# Antibody replacements at a basic and aromatic site on an HNH domain-containing protein

The site on this HNH domain-containing protein from Hyphomicrobiales mixes arginine and lysine with tryptophan, leucine and proline. A binder must accommodate positive charge while covering the nonpolar surface beside it. All structures were modeled, so every effect on binding is a prediction rather than a measurement.

Target sequence: MCQMNNSNKLTKLRTVQAKKQNWRCFYCGFQMWDGDPTLFSERYHLPVRSLNRFRCTAEHLKPRMDGGEDRPENLVAACKFCNQTRHRMGKVLSPATYQRHVRNRITAWKWHPLACHHLLK

Starting antibody Fv: VH: QVQLVQSGAEVKKPGASVKVSCKASGYTFTDSSINWVRQATGQGLEWMGGMIVLDGTTGYAQKFQGRVTMTTNTAISTAYMELSSLRSEDTAVYYCVRRKILKSPDDDEPGFDPWGQGTLVTVSS VL: QSVLTQPPSASGTPGQRVTISCSGSSSNIGVNDVSWYQQLPGTAPKLLIYSNNKRPSGVPDRFSGSKSGTSASLAIGGLQSEDEADYYCAADDDTGPINTVFGGGTRLTVL

Co-folded model of the target and the binder:
């Protein structure tokens, strides 16, 4: 896809979902940012290397590679790390199964770096 | 050097309890979990449970639920495993083993490293 | 019975390549990384492979790991007599947040 109006539409749909989610990632529940990361970085004192990890992204519940579309019923807001990790898997887990997986790993301190956990408060 | 040193061998009668200690050195104790794995003679490794030292979160294998208690004393960097209501089939070498928690976004998922030297617990009538 | 299934034994001659399989399920290997452990006779286990295919410092590159679906494999190339040991796979299991499962172990003999 070229850089046409699809990216603008997708960003708007994602933002609607993020607002419904109080800007918390659908999977991990950690706080996310959009736009200028400076306020987020200053508010939460995150390591610079972790900042982009929590950027708000559009998450396709049914992956695009499996025929998922850019529609409100197929989209939630997820942090970049959770989104990318789910879609890197050989077999993409269902949203519910992946959420359980992510929450288990957060409890075991194996998902996000130690310095980022205050984003869950 | 990162090291886990366990308490010495124990001989127990059926029905008794045993408490094995595991002293950590060479790293920040609270940045890890301590897991306990046992091995009966000629048998494989059996995970018993683990504890996140930072916040005390603990999980036990279902087989040991109700008989095992895992604790720590962070002031002396020591973990403990207590197994109660001992039976002859509990005769085994008991290992403590560290697993790091994730500190950097670039870290790979850690394995179990290092292992303690093992503590032989013999249960005989 | 162990949750992860390994062959009870494997063998090879010096210089050959040997593989050891580890079969799990969608709740463990299917979603979590695999690690492998070498246990020499009379000693504690030693970490050999972590994060599916990574080697700790000091482990020779003739040891390699891979994972596909719900199964994992340890390969040992250029087999040497000191590789005679028991090998165990392990993975976390998602039936709980603190839960790890091991394979039953494979006794490798170097002929």
């Amino acid at each position: 896809m070229c850089q046409m109006n699809n990216s603008n539409k997708l960003t708007k749909l994602r933002t609607v979902q993020a607002k419904k989610q109080n800007w918390r990632c659908f999977y991990c529940g950690f706080q996310m940012w959009d736009g200028d990361p400076t306020l987020f970085s200053e508010r939460y004192h995150l390591p610079v290397r972790s900042l982009n990890r929590f950027r708000c992204t559009a998450e396709h519940l049914k992956p695009r590679m499996d025929g998922g579309e850019d529609r409100p019923e197929n989209l939630v807001a997820a942090c970049k790390f959770c989104n990318q990790t789910r879609h890197r898997m050989g077999k993409v887990l269902s949203p519910a199964t992946y959420q359980r997986h992510v929450r288990n790993r957060i409890t075991a301190w194996k998902w996000h770096p130690l310095a980022c956990h205050h984003l869950l408060k | 050097q990162v090291q886990l040193v366990q308490s010495g061998a124990e001989v127990k009668k059926p029905g008794a309890s045993v408490k094995v200690s595991c002293k950590a050195s060479g790293y920040t104790f609270t940045d890890s979990s301590i897991n306990w794995v046992r091995q009966a003679t000629g048998q494989g490794l059996e995970w018993m449970g683990g504890m996140i030292v930072l916040d005390g979160t603990t999980g036990y294998a279902q087989k040991f639920q109700g008989r095992v208690t895992m604790t720590t004393n962070t002031a002396i960097s020591t973990a403990y495993m207590e197994l109660s209501s001992l039976r002859s089939e509990d005769t085994a070498v008991y290992y403590c083993v560290r697993r790091k928690i994730l500190k950097s976004p670039d870290d790979d998922e850690p394995g179990f490293d290092p292992w303690g030297q093992g503590t032989l617990v013999t249960v005989s009538s | 019975q162990s949750v992860l299934t390994q062959p009870p034994s494997a063998s090879g001659t010096p210089g050959q390549r040997v593989t050891i399989s580890c079969s799990g399920s969608s709740s463990n290997i299917g979603v979590n990384d695999v690690s492998w452990y070498q246990q020499l006779p009379g000693t504690a286990p030693k970490l050999l492979i972590y994060s599916n295919n990574k080697r700790p410092s000091g482990v020779p590159d003739r040891f390699s790991g891979s994972k596909s679906g719900t199964s994992a494999s340890l390969a040992i190339g250029g087999l040497q007599s000191e590789d005679e040991a028991d090998y165990y796979c392990a993975a976390d299991d998602d039936t709980g947040p603190i839960n790890t499962v091991f394979g039953g172990g494979t006794r490798l003999t170097v002929l």

HC and LC denote the binder's heavy and light chains, each numbered sequentially. Each variant was made from, and compared with, the best design so far, called the baseline.

## HC P105->K/LC G96->D

HC P105, in CDR-H3, packed against target R49 and P113, while LC G96, in CDR-L3, grazed target N104. In silico, the variant's affinity declined relative to the baseline.

The lysine lay against target F81, T85 and W111, with a backbone hydrogen bond to W111, and the aspartate added no contact. Losing the proline's packing may have outweighed these gains.

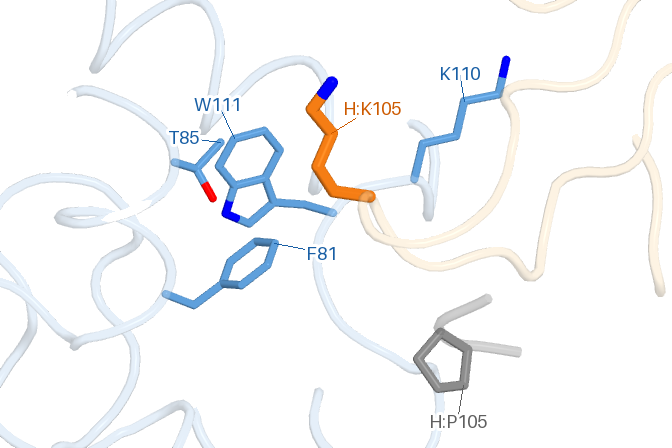
HC P105->K near target F81, T85, K110 and W111, with the old binder laid onto the new pose (old side chain gray, new orange, target blue). Dashes in these pictures mark polar contacts in a single prediction; the text counts only contacts that most of the models share.

## HC D55->E/HC E109->Y

HC D55, in CDR-H2, hydrogen-bonded to target W109, and HC E109, in CDR-H3, formed a salt bridge with target R105. The variant was predicted to bind far less avidly than the baseline.

It could not be placed reliably on the target. Removing the charge that paired with R105 was a plausible cause.

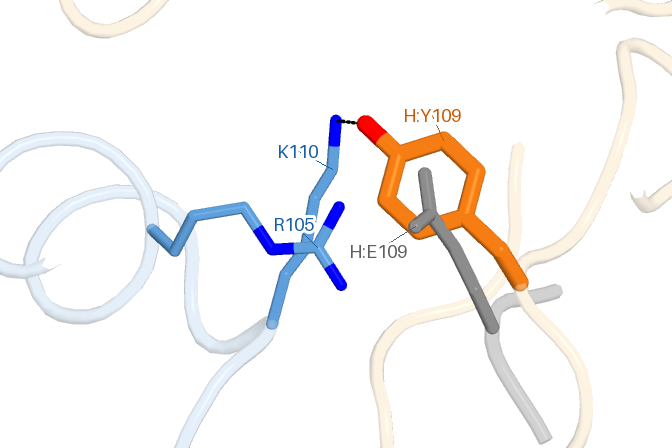
HC E109->Y with target R105 and K110.

## HC L102->V/LC P97->Y

HC L102, in CDR-H3, made backbone hydrogen bonds with target W109 and L114 and packed along the intervening K110, W111, H112 and P113. LC P97 rested on target N104 and T107. Predicted affinity sank far below the baseline.

Modeling gave no dependable binding arrangement. The shorter valine may have fitted the target loop poorly, or the tyrosine may have been too bulky.

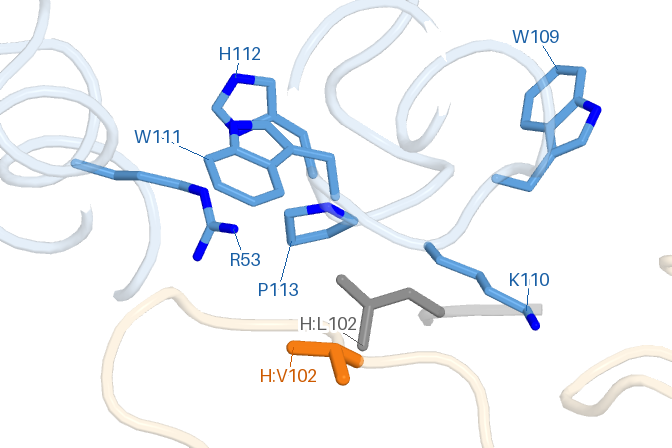
HC L102->V with target R53 and W109 through P113.

## HC D31->Y/HC I52->V

HC D31, in CDR-H1, scarcely reached target L114, and HC I52, in CDR-H2, packed on target A108 and W109. Against the baseline, the pair likely won on binding, and both replacements were carried forward.

The tyrosine packed on L114 and the valine kept both contacts, although LC D94 lost a backbone hydrogen bond to target R100. An aromatic ring probably suited the leucine better than a carboxylate had, but its effect was not isolated.

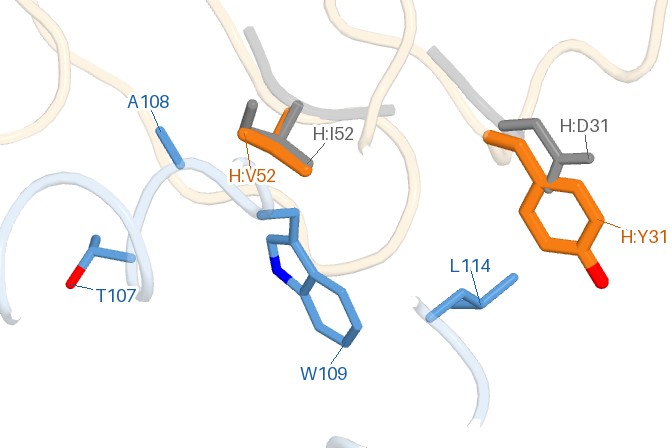
HC I52->V/HC D31->Y with target T107, A108, W109 and L114.

## HC Y31->R/LC G96->D

HC Y31 covered target L114, and LC G96 lay at the edge of target N104. Computed affinity fell relative to the baseline.

Both new residues kept those contacts, HC R99 gained packing on target K110, and LC D92 gained a salt bridge with target R105. The contacts therefore did not explain the decline, though both variants containing LC G96->D fared worse.

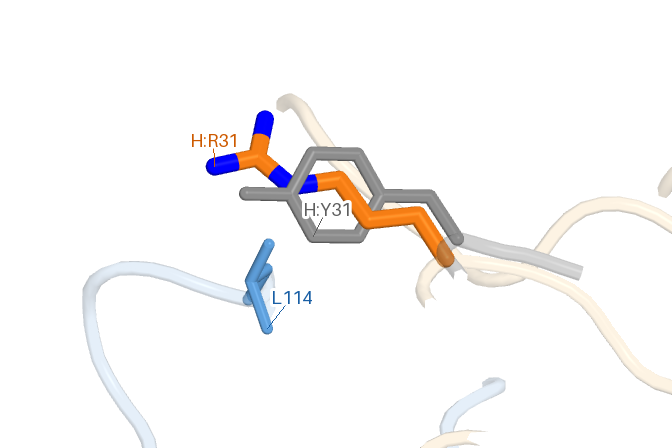
HC Y31->R with target L114.

## HC L102->F/HC E109->S

HC L102 lined the target loop from W109 to L114, and HC E109 now paired with both target R105 and K110. This variant was expected to bind much less avidly than the baseline.

The binder shifted. The phenylalanine kept the backbone bonds but lost target H112 and P113, the serine only brushed R105, and LC V31 left target H101. Poorer fit and lost charge pairing could both have contributed.

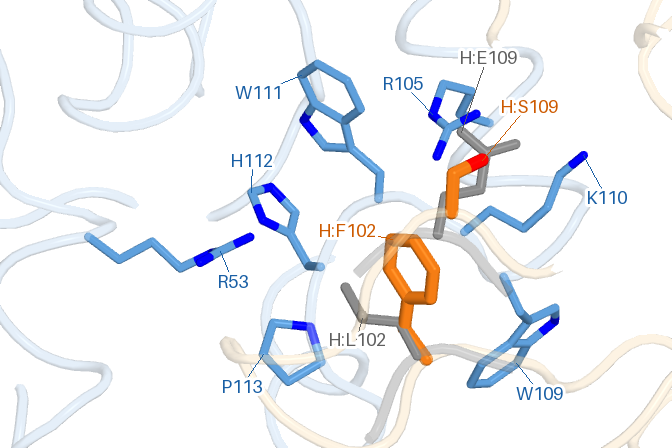
HC L102->F/HC E109->S with target R53, R105 and W109 through P113.

## HC Y31->F/LC D94->E

HC Y31 packed on target L114. LC D94, in CDR-L3, packed against and hydrogen-bonded to target H101, with a backbone bond to target N104. The variant's affinity probably dropped below the baseline.

These contacts persisted, and the glutamate added a hydrogen bond to N104. A bond from HC S104 to target R49 disappeared, but the cause of the decline remained unclear.

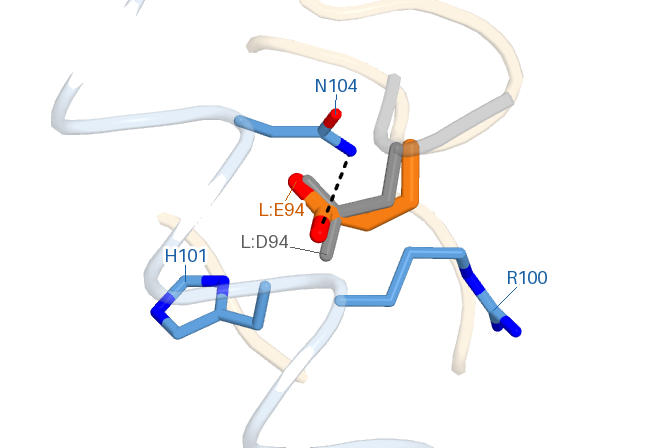
LC D94->E with target R100, H101 and N104.

## HC L102->W/HC D106->E

HC L102 sat along the target's W109 loop, and HC D106 formed a salt bridge with target R49. Against the baseline, the pair likely lost heavily on binding.

The tryptophan made only glancing contact with W109, and the glutamate found no stable partner. HC S104 lost its bond to R49, and LC V31 and D94 stopped packing on target H101. The larger side chains may have unseated CDR-H3.

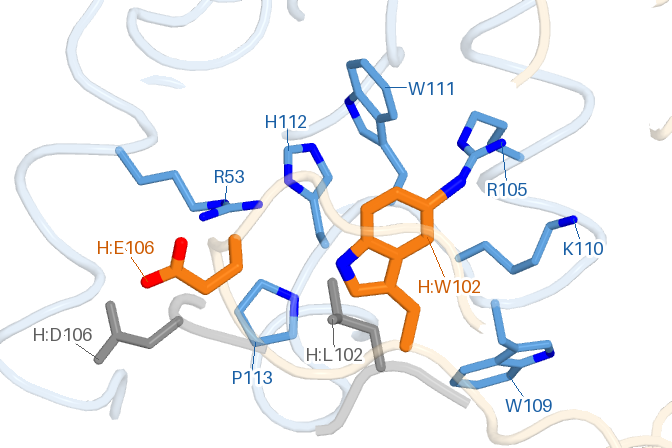
HC L102->W/HC D106->E with target R53, R105 and W109 through P113.

## HC L102->E/HC P105->G

HC L102 packed on target K110 through P113, and HC P105 on target R49 and P113. In silico, affinity declined from the baseline.

The glutamate retained only the backbone bond to target L114, the glycine hardly reached either partner, and HC S104 and D106 both lost R49. Less nonpolar surface and a more flexible backbone probably loosened the loop.

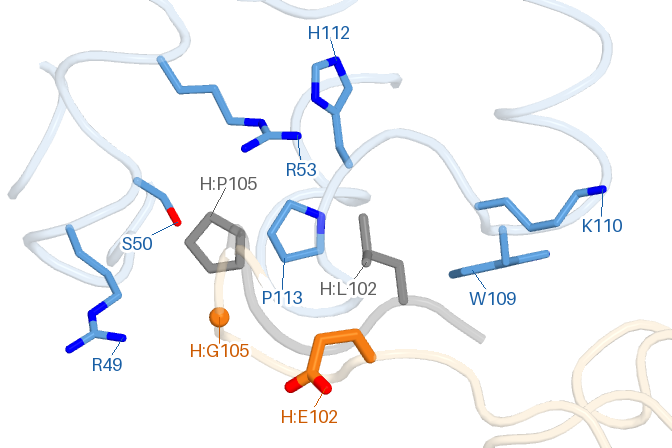
HC L102->E/HC P105->G with target R49, S50, R53, W109, K110, H112 and P113.

## HC P105->Y/HC E109->W

HC P105 contacted target R49 and P113, while HC E109 bridged target R105 and K110. The variant was predicted to bind far less avidly than the baseline.

The tyrosine extended its packing to target S50 and R53, but the tryptophan merely lay against K110, and HC S104 lost its bond to R49. Added aromatic contact apparently could not replace the salt bridges.

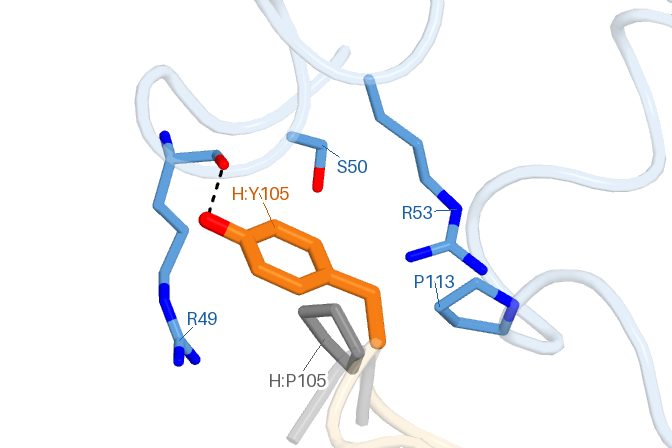
HC P105->Y with target R49, S50, R53 and P113.

## HC R99->H/LC G96->S

HC R99, in CDR-H3, held a positive charge close to target K110, and LC G96 skimmed target N104. Affinity probably rose above the baseline, and both replacements were kept.

The histidine packed on and hydrogen-bonded to K110, LC D92 gained a salt bridge with target R105, and the serine remained peripheral. A largely neutral histidine plausibly relieved charge repulsion, though the serine may also have helped.

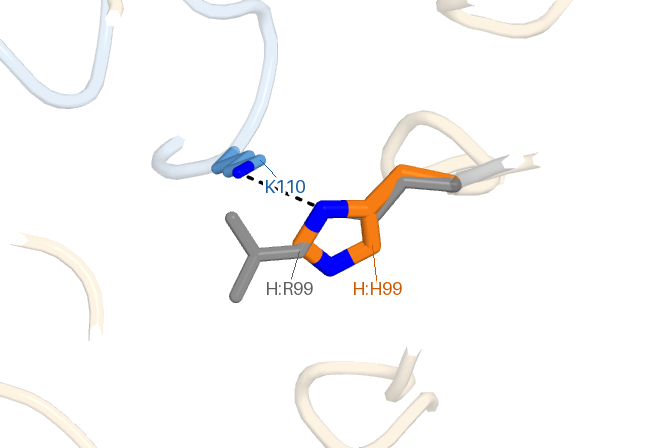
HC R99->H with target K110.

## HC L54->V/LC S96->V

HC L54, in CDR-H2, packed on target W109, and LC S96 had marginal contact with target N104. The pair likely tied with the baseline on binding and was not adopted.

Each valine preserved its predecessor's contact, and LC I98 gained packing on target T107. Both positions seemed to tolerate a small nonpolar residue.

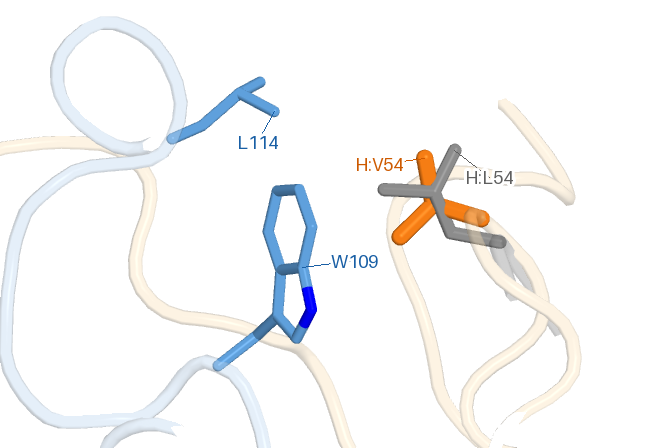
HC L54->V with target W109 and L114.

## HC P105->E/LC N32->E

HC P105 lay on target R49 and P113, and LC N32, in CDR-L1, now only brushed target H101 and R105. Modeled affinity declined relative to the baseline.

HC E105 hydrogen-bonded to target S50 and packed on target S50, R53 and P113. LC E32 formed a salt bridge with R105 while LC D92 lost its own. One ion pair thus replaced another, perhaps leaving too little gain to offset the proline's lost rigidity.

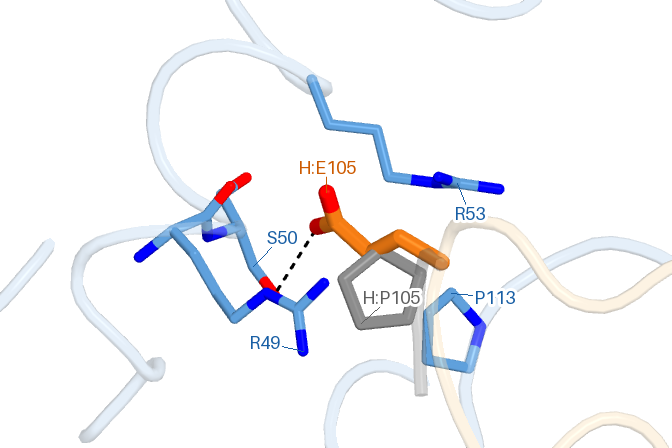
HC P105->E with target R49, S50, R53 and P113.

## HC D55->E/HC I101->M

HC D55 hydrogen-bonded to target W109, and HC I101, in CDR-H3, packed on the same residue. The variant was predicted to bind more avidly than the baseline and replaced it.

The glutamate packed on W109, and the methionine reached both W109 and target L114. Broader packing may have outweighed the loss of hydrogen bonds to W109 and target K110, and of HC L102's packing on K110. The result also pointed to HC E109->Y as the likelier liability in the earlier pairing with HC D55->E.

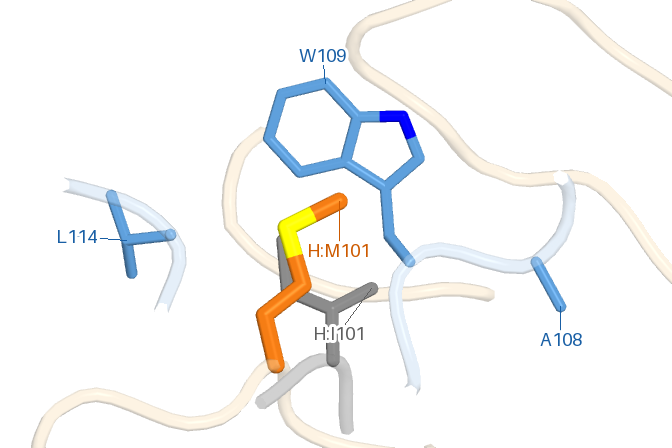
HC I101->M with target A108, W109 and L114.

## Final design

The best design carried HC D31->Y/I52->V/D55->E/R99->H/I101->M and LC G96->S. Its interface was modeled with confidence, and its predicted binding far exceeded that of the starting Fv.

Final sequence: VH: QVQLVQSGAEVKKPGASVKVSCKASGYTFTYSSINWVRQATGQGLEWMGGMVVLEGTTGYAQKFQGRVTMTTNTAISTAYMELSSLRSEDTAVYYCVRHKMLKSPDDDEPGFDPWGQGTLVTVSS VL: QSVLTQPPSASGTPGQRVTISCSGSSSNIGVNDVSWYQQLPGTAPKLLIYSNNKRPSGVPDRFSGSKSGTSASLAIGGLQSEDEADYYCAADDDTSPINTVFGGGTRLTVL

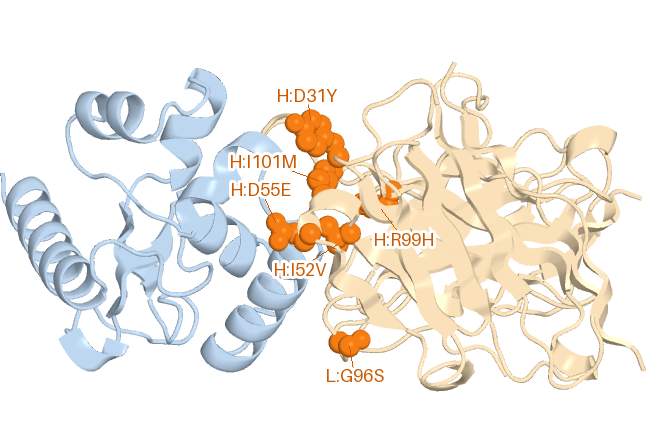
The final complex, with the target pale blue, the binder pale orange and side chains differing from the start as orange spheres.

## What the target favored

The predictions favored carboxylates facing the target's basic residues: HC D106 at R49, HC E109 at R105, and LC D92 at R105 and K110. Target A108, W109 and L114 suited mostly nonpolar packing from HC Y31, V52, L54 and M101, with HC E55 alongside. LC V31, P97 and I98 extended the packing, and LC D94 supplied hydrogen bonds to target H101 and N104.

Within CDR-H3, the models preferred leucine at HC 102, proline at HC 105 and histidine over arginine at HC 99. Because replacements came in pairs, these individual preferences remained inferences. The changes to avoid were removing the charge at HC 109, replacing HC L102 or P105, and placing aspartate at LC 96, each of which accompanied weaker predicted binding whenever it was tried.